The starting design is a nanobody that the model places against a helix and a nearby loop of phosphomannomutase from Synergistales, whose sequence here may cover just one domain. All structures and binding effects that follow come from evaluating computer-built interfaces, not from measurement.

Target sequence: MLSDIPVYYSTAETRVPCSEETKFEVIEKIKESALKDFDAITVDGVRILYPRGWGLVRASNTQPVLVARAEGKTQKDLEEYAADLKYRMMKAGVEDFDWEY

Starting nanobody: EVQLVESGGGVVQPGGSLRLSCVASRIIVSEYFMAWYRQTPGNQRDWLATITISGATAYADSVKGRFTVSRDNAKNTVYLQMNSLRPEDTALYYCRDQIKGYWGQGTLVTVSS

Predicted starting complex, target first:
């Protein structure tokens, strides 16, 4: 069996407050922002496809939160991509938050 | 070792302008997401603006159209141009590195008649 040691670096799944009234609008704003600069998968929230990793944010169906996670091939990649995803989230109206690891 | 030093704060009348500076040492500002925050007494620090590695910018709704973040890579400096200042802009203003999370010491802006 292959090792369970991660090939990539990642944040933990991070829950970020976002009201029921605005959470899907926020996701749409993030989709628009991401697609200007990157390829993205938008079936369930937004998965931004970075050169050496990805960032994911989606609205929770049951709670007033967004659920976000980022991954990078190196620690530096992870830090850069997590910062980019956070930037896009805050640009869309999300309050400041710290990533969980 | 890493230092972010804000300056340019002061007292200004409503409608006035100020330009804040954040000089960085031990990091290169163009390789980081750099941001401005402000804090009023008894409150959390509020995000105002970010400039990305590529130079893209974003602003909080409360300052959009009045504040502009920029940088001068030769001087390793990030700026916040603040126009049309209002009394509610009175705060301690901080520069922050959004990747590693370093904060500056802050520079005070007071907007009063």
């Amino acid at each position: 069996m292959l090792s369970d040691i991660p090939v990539y670096y990642s944040t933990a799944e991070t829950r970020v407050p976002c009201s029921e009234e605005t959470k899907f609008e926020v996701i749409e704003k993030i989709k628009e922002s991401a697609l200007k600069d990157f390829d993205a998968i938008t079936v369930d929230g937004v998965r931004i496809l970075y050169p050496r990793g990805w960032g994911l944010v989606r609205a929770s169906n049951t709670q007033p939160v967004l659920v976000a996670r980022a991954e990078g091939k190196t620690q530096k990649d992870l830090e850069e991509y997590a910062a980019d995803l956070k930037y896009r989230m805050m640009k869309a109206g999300v309050e400041d938050f710290d990533w969980e690891y | 070792e890493v230092q972010l030093v804000e300056s340019g704060g002061g007292v200004v009348q409503p409608g006035g302008s100020l330009r804040l500076s954040c000089v960085a040492s031990r990091i290169i500002v163009s390789e980081y997401f750099m941001a401005w925050y402000r804090q009023t007494p008894g409150n959390q620090r509020d995000w105002l603006a970010t400039i990305t590695i590529s130079g893209a910018t974003a602003y909080a709704d409360s300052v959009k159209g009045r504040f502009t973040v920029s940088r001068d890579n030769a001087k390793n400096t990030v700026y916040l141009q603040m126009n049309s200042l209002r009394p509610e802009d009175t705060a301690l203003y901080y520069c922050r590195d959004q990747i590693k999370g370093y904060w500056g010491q802050g520079t005070l802006v007071t907007v009063s008649s």

Numbering runs sequentially along each chain rather than by an antibody scheme. The binder's Phe33, in CDR1, lies across the target's Ala83, Asp84 and Tyr87. CDR2 gathers around that same Tyr87 and also reaches Glu80 and Lys91. From the framework, Trp47 meets the target's Met90, and Tyr37 hydrogen-bonds to its Asp96. CDR3 faces the target's Glu79, Lys86 and Asp98. This design is the first baseline, and any variant that beats the baseline replaces it.

Problem: Is Ala56Phe, in the binder's CDR2, deleterious to binding?

Solution: Yes, it is predicted to be highly deleterious. Alanine only grazes the target's Tyr87, and with phenylalanine the model finds no reliable placement for the binder. There may be too little room for a ring.

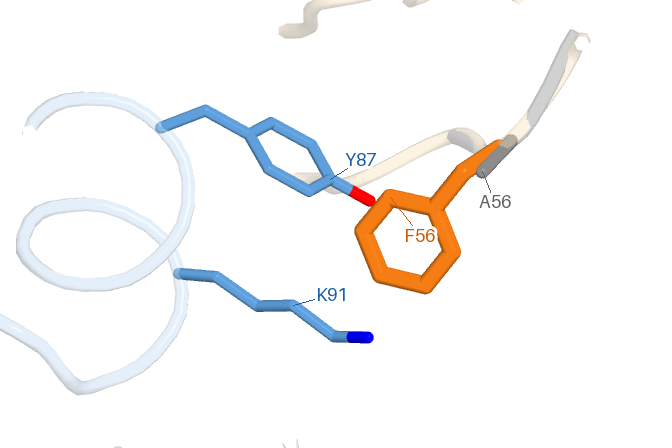
Ala56Phe laid onto the earlier pose near target Tyr87 and Lys91, with the old side chain gray, the new one orange and target residues blue. Only one of the repeated predictions is pictured each time, with dashes for its possible hydrogen bonds; the discussion ignores those that don't recur across predictions.

Problem: What verdict would you give Gln98Met, in CDR3?

Solution: Favourable; predicted binding goes up, and this variant becomes the baseline. Both side chains merely brush the target's Ala83, Lys86 and Met90, so the contacts do not explain the gain. Methionine may suit those largely nonpolar surfaces better than an amide does.

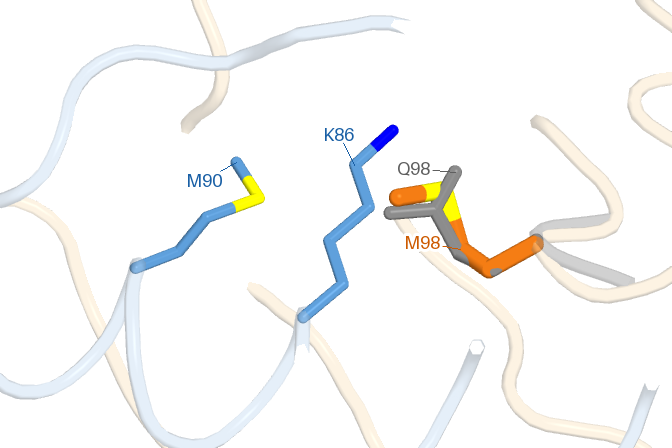
Gln98Met with target Lys86 and Met90.

Problem: Does Ile99Asn, next along CDR3, give the target a stronger partner than the baseline?

Solution: No, a much weaker one is predicted. Isoleucine rests against the target's Glu79, whereas this variant has no dependable pose. That leaves no new contacts from which to read a cause.

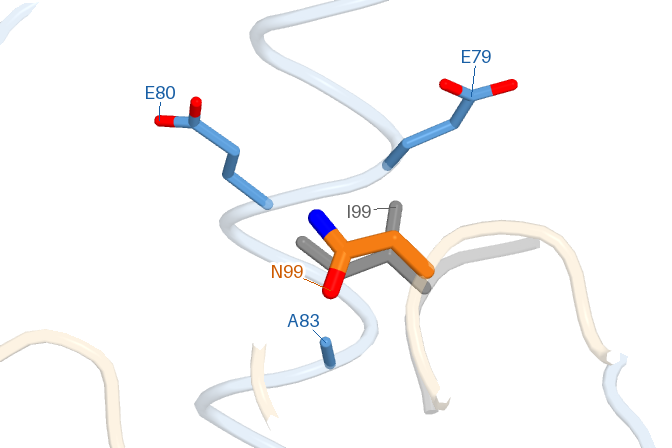
Ile99Asn overlaid on the earlier pose, with target Glu79, Glu80 and Ala83.

Problem: If we introduce Arg96Trp in CDR3, does binding go down?

Solution: Yes, computed binding drops steeply. Although close to the target's positive Lys86, the arginine forms salt bridges with its Asp96 and Asp98. Tryptophan cannot supply that charge pairing, which may be why no convincing complex emerges.

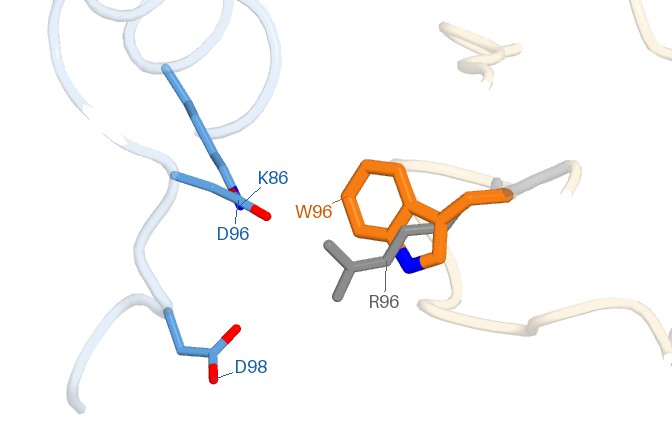
Arg96Trp overlaid on the earlier pose, with target Lys86, Asp96 and Asp98.

Problem: Is Phe33Tyr, in CDR1, deleterious to binding?

Solution: No, it is predicted to be advantageous, and it joins Met98 in the baseline. The ring keeps its contacts with the target's Ala83, Asp84 and Tyr87, while the new hydroxyl hydrogen-bonds to Asp84. Adding a polar bond without sacrificing packing is the likely benefit.

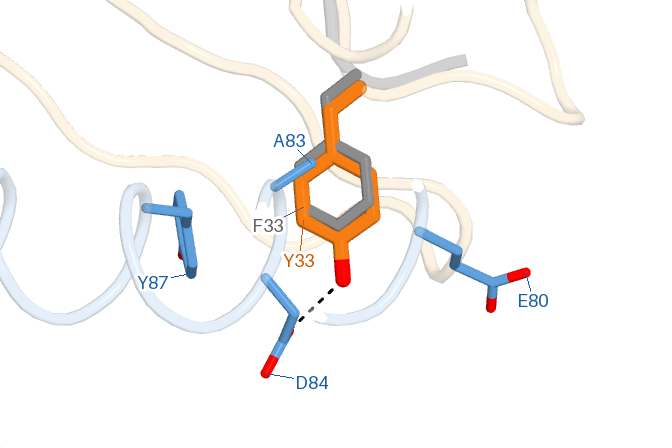
Phe33Tyr with target Glu80, Ala83, Asp84 and Tyr87.

Problem: How would you judge Tyr33Arg at that same binder position?

Solution: Unfavourable; predicted binding falls sharply. Arginine could in principle pair with the target's Asp84, but the model cannot settle on a pose. A flexible, charged chain is probably a poor substitute for a ring lying over Ala83 and Tyr87.

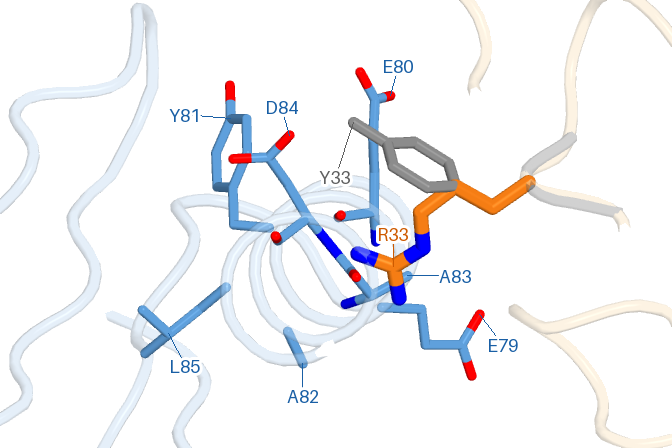
Tyr33Arg overlaid on the earlier pose, with the target stretch from Glu79 to Leu85.

Problem: Does Ile99Val make the nanobody a stronger partner?

Solution: No, the model expects a weaker one. Valine, one carbon smaller, still touches the target's Glu79 as isoleucine does. The fit may be subtly poorer, but the contacts show no clear cause.

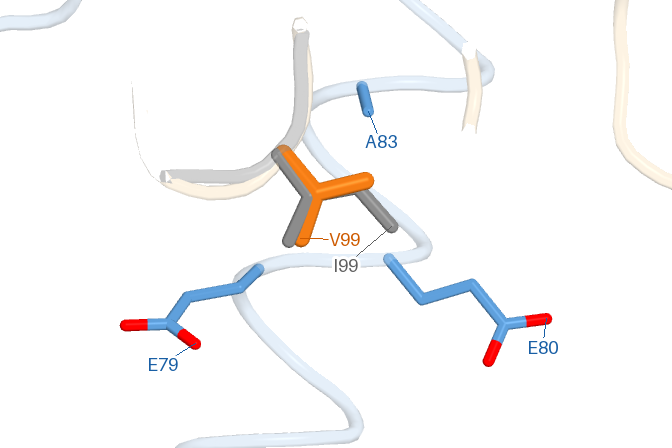
Ile99Val with target Glu79, Glu80 and Ala83.

Problem: If the binder takes Tyr33Glu, does binding go down?

Solution: Yes, it is predicted to plunge, and no trustworthy pose remains. Glutamate gives up the ring and would bring a negative charge toward the target's Asp84, tyrosine's hydrogen-bond partner. Both changes plausibly hurt.

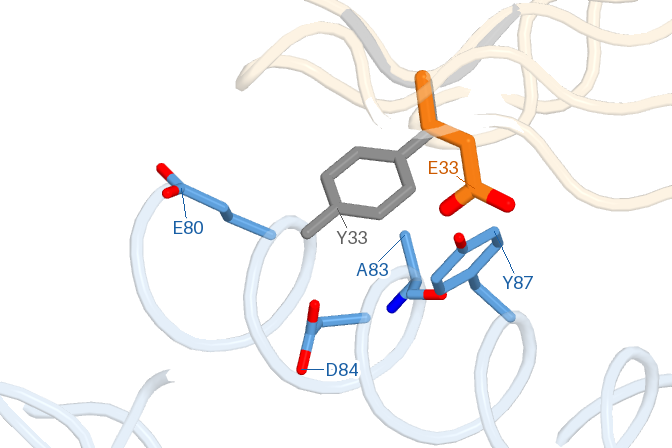
Tyr33Glu overlaid on the earlier pose, with target Glu80, Ala83, Asp84 and Tyr87.

Problem: Is the binder mutation Arg96Tyr deleterious?

Solution: Yes, severely so in the prediction. In this baseline the arginine bridges to the target's Asp96, and with tyrosine the binder's placement becomes uncertain. As with tryptophan, relieving the repulsion from Lys86 apparently cannot make up for losing the salt bridge.

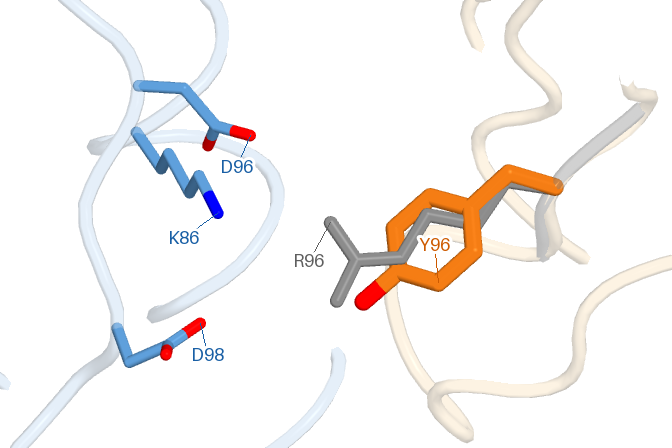
Arg96Tyr overlaid on the earlier pose, with target Lys86, Asp96 and Asp98.

Problem: What is your verdict on Ala58Ser, in CDR2?

Solution: Unfavourable; modelled binding goes far down. Alanine's methyl nestles against the target's Tyr87 and Lys91, while serine yields no credible complex. Even one added hydroxyl may be too bulky or too polar for this spot.

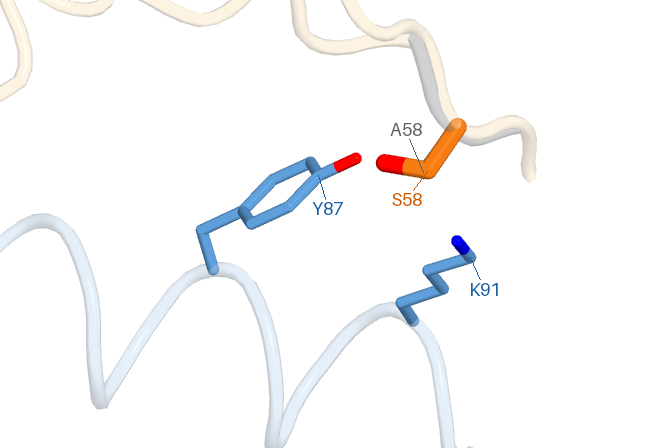
Ala58Ser overlaid on the earlier pose, with target Tyr87 and Lys91.

Problem: Would Tyr33Val give the target a stronger partner?

Solution: No, a far weaker one by prediction, with no well-defined pose. Valine is nonpolar, but it cannot hydrogen-bond to the target's Asp84 and is probably too short to cover Ala83 and Tyr87 as the ring does.

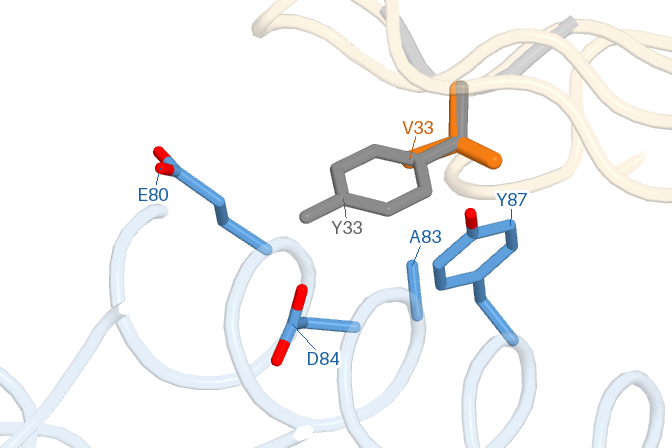
Tyr33Val overlaid on the earlier pose, with target Glu80, Ala83, Asp84 and Tyr87.

Problem: Suppose we introduce Tyr33His; does binding go down?

Solution: Yes, predicted binding drops, though less than with arginine, glutamate or valine. Histidine still meets the target's Ala83 and Tyr87 but loses both the packing and the hydrogen bond with Asp84. A smaller ring seems to do only part of the job.

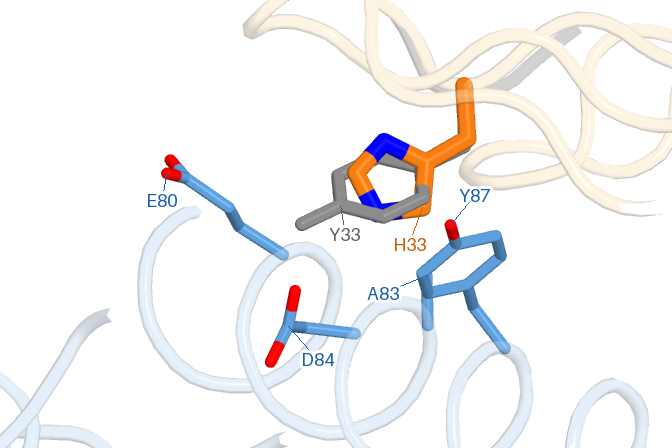
Tyr33His with target Glu80, Ala83, Asp84 and Tyr87.

Problem: Is Tyr33Pro deleterious to binding?

Solution: Yes, the computed loss is large, and the binder cannot be placed with confidence. Proline offers neither an aromatic face for the target's helix nor a hydroxyl for Asp84. It may also distort the binder's backbone.

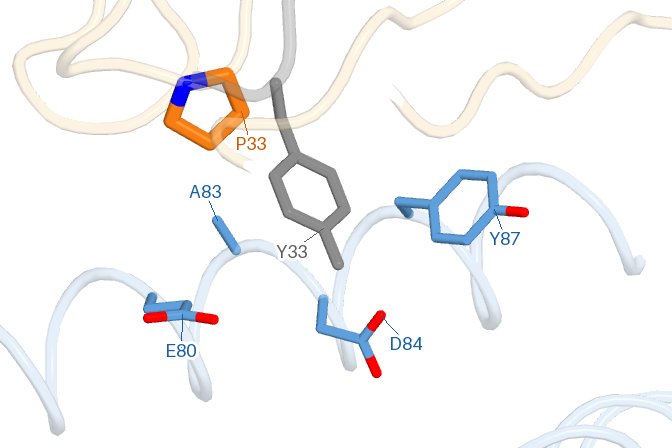
Tyr33Pro with target Glu80, Ala83, Asp84 and Tyr87.

Problem: How would you rate Lys100Arg, in CDR3?

Solution: Unfavourable; predicted binding goes down a long way. Lysine and arginine both lie against the target's Glu79 and form a salt bridge with it, so the contacts leave the loss unexplained. Conserving a charge does not guarantee an equivalent design.

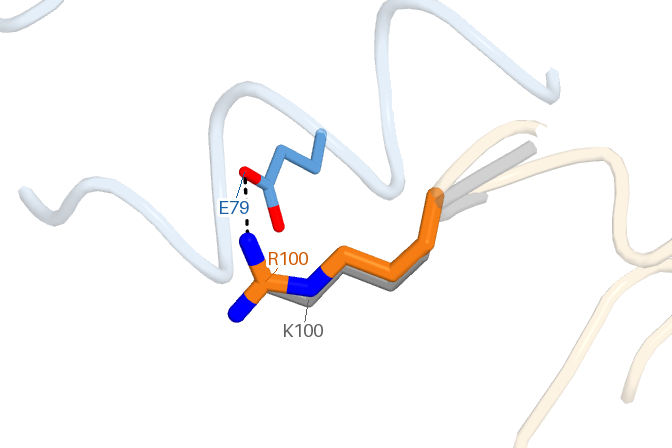
Lys100Arg with target Glu79.

Problem: Does Ala58Met, in CDR2, make a stronger partner than the baseline?

Solution: No, a much weaker one is expected. Alanine's fit against the target's Tyr87 and Lys91 gives way to an unresolved pose. Since polar serine and nonpolar methionine both fare badly, limited space is the simplest inference.

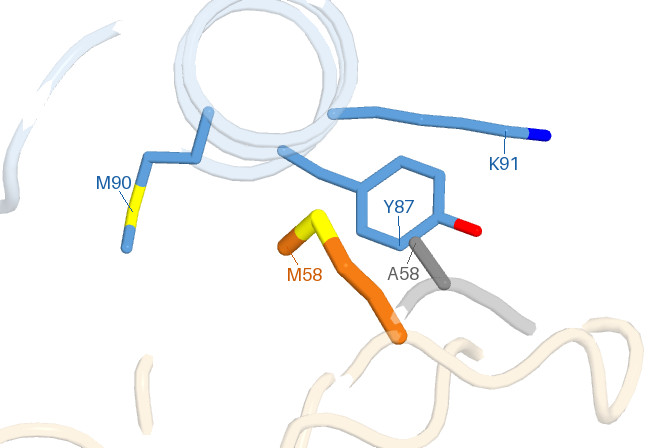
Ala58Met with target Tyr87, Met90 and Lys91.

Problem: With Tyr33Trp in the binder, does binding go down?

Solution: Yes, it drops heavily in the model, which finds no secure pose. Tryptophan is aromatic, but its double ring may not fit where tyrosine lies over the target's Ala83, Asp84 and Tyr87. It also lacks the hydroxyl that reaches Asp84.

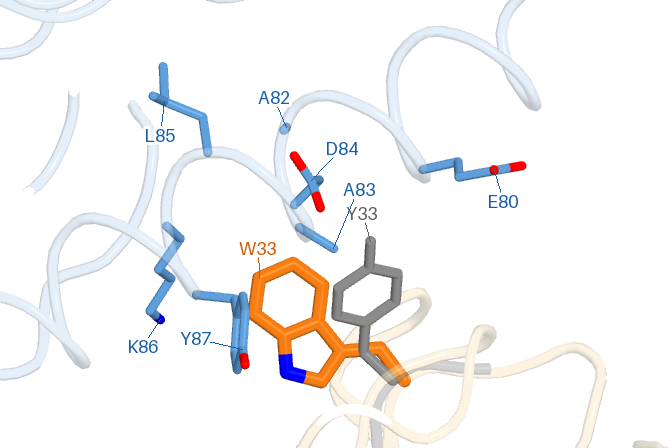
Tyr33Trp overlaid on the earlier pose, with target Glu80 and the stretch from Ala82 to Tyr87.

Problem: Is Thr50Val, in CDR2, deleterious to binding?

Solution: Yes, it is predicted to be very damaging. Both residues, nearly identical in shape, sit against the target's Tyr87. Threonine's hydroxyl may matter in some way, but the contacts do not reveal how.

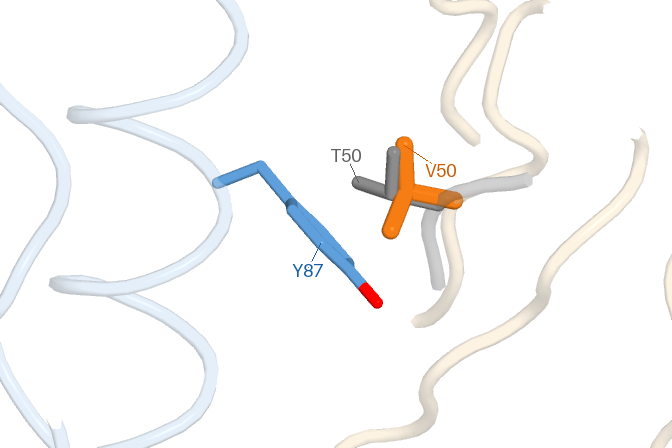
Thr50Val with target Tyr87.

Problem: What verdict would you give Ile99Asn on the present baseline, which carries Tyr33 and Met98?

Solution: Favourable; predicted binding goes up, and the mutation is kept. Asparagine lies against the target's Glu79 as isoleucine does, while the binder's Lys100 loses its packing there but retains the salt bridge. A polar amide may suit this acidic surface, though the contacts do not establish why it helps.

The same mutation fares very badly on the earlier baseline, which differs only in having Phe33. Perhaps Tyr33 steadies the complex enough for asparagine to be useful. A mutation's predicted effect can depend on the rest of the design.

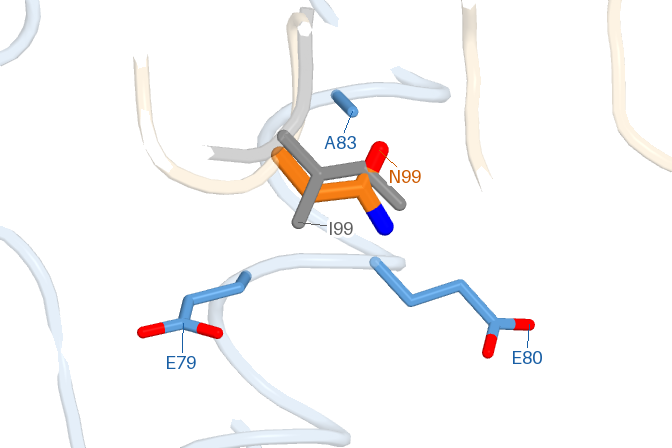
Ile99Asn with target Glu79, Glu80 and Ala83.

The best design overall is Phe33Tyr/Gln98Met/Ile99Asn, which is predicted to bind far better than the start and has a confidently modelled interface. In it, the binder's Met98 rests against the target's Lys86, and the binder's Glu31 forms a salt bridge with the target's Lys76.

Final nanobody: EVQLVESGGGVVQPGGSLRLSCVASRIIVSEYYMAWYRQTPGNQRDWLATITISGATAYADSVKGRFTVSRDNAKNTVYLQMNSLRPEDTALYYCRDMNKGYWGQGTLVTVSS

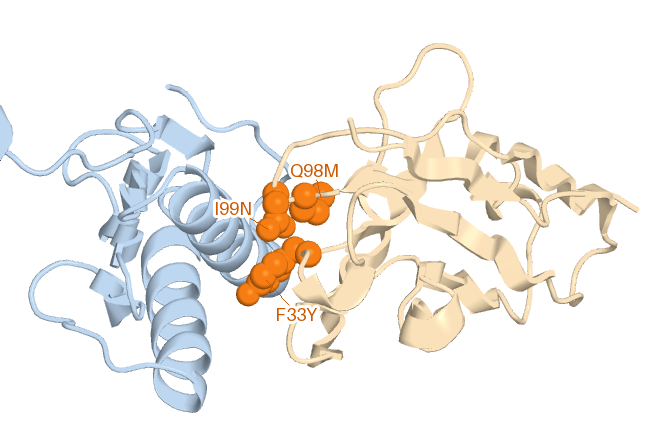
The whole final complex, with the target pale blue, the binder pale orange and side chains that differ from the start as orange spheres.

So what does this target want? Over its Ala83, Asp84 and Tyr87, the predictions favour a six-membered aromatic ring at binder position 33, best of all tyrosine with its hydrogen bond to Asp84. Around the target's Tyr87 they favour keeping the binder compact, with Thr50, Ala56 and Ala58. The binder's Tyr37, Trp47, Thr52 and Ile53 also contribute contacts, though none is varied here.

In CDR3, the predictions favour Arg96 facing the target's Asp96 and Asp98, Met98 beside its Lys86, and Lys100 paired with its Glu79. Asparagine is preferred at binder position 99, but only with Tyr33 in place.

They disfavour charged, smaller or bulkier replacements at binder position 33, larger side chains at 56 and 58, and aromatics in place of Arg96. Even the conservative swaps Thr50Val, Ile99Val and Lys100Arg are predicted to weaken binding while keeping the same contacts.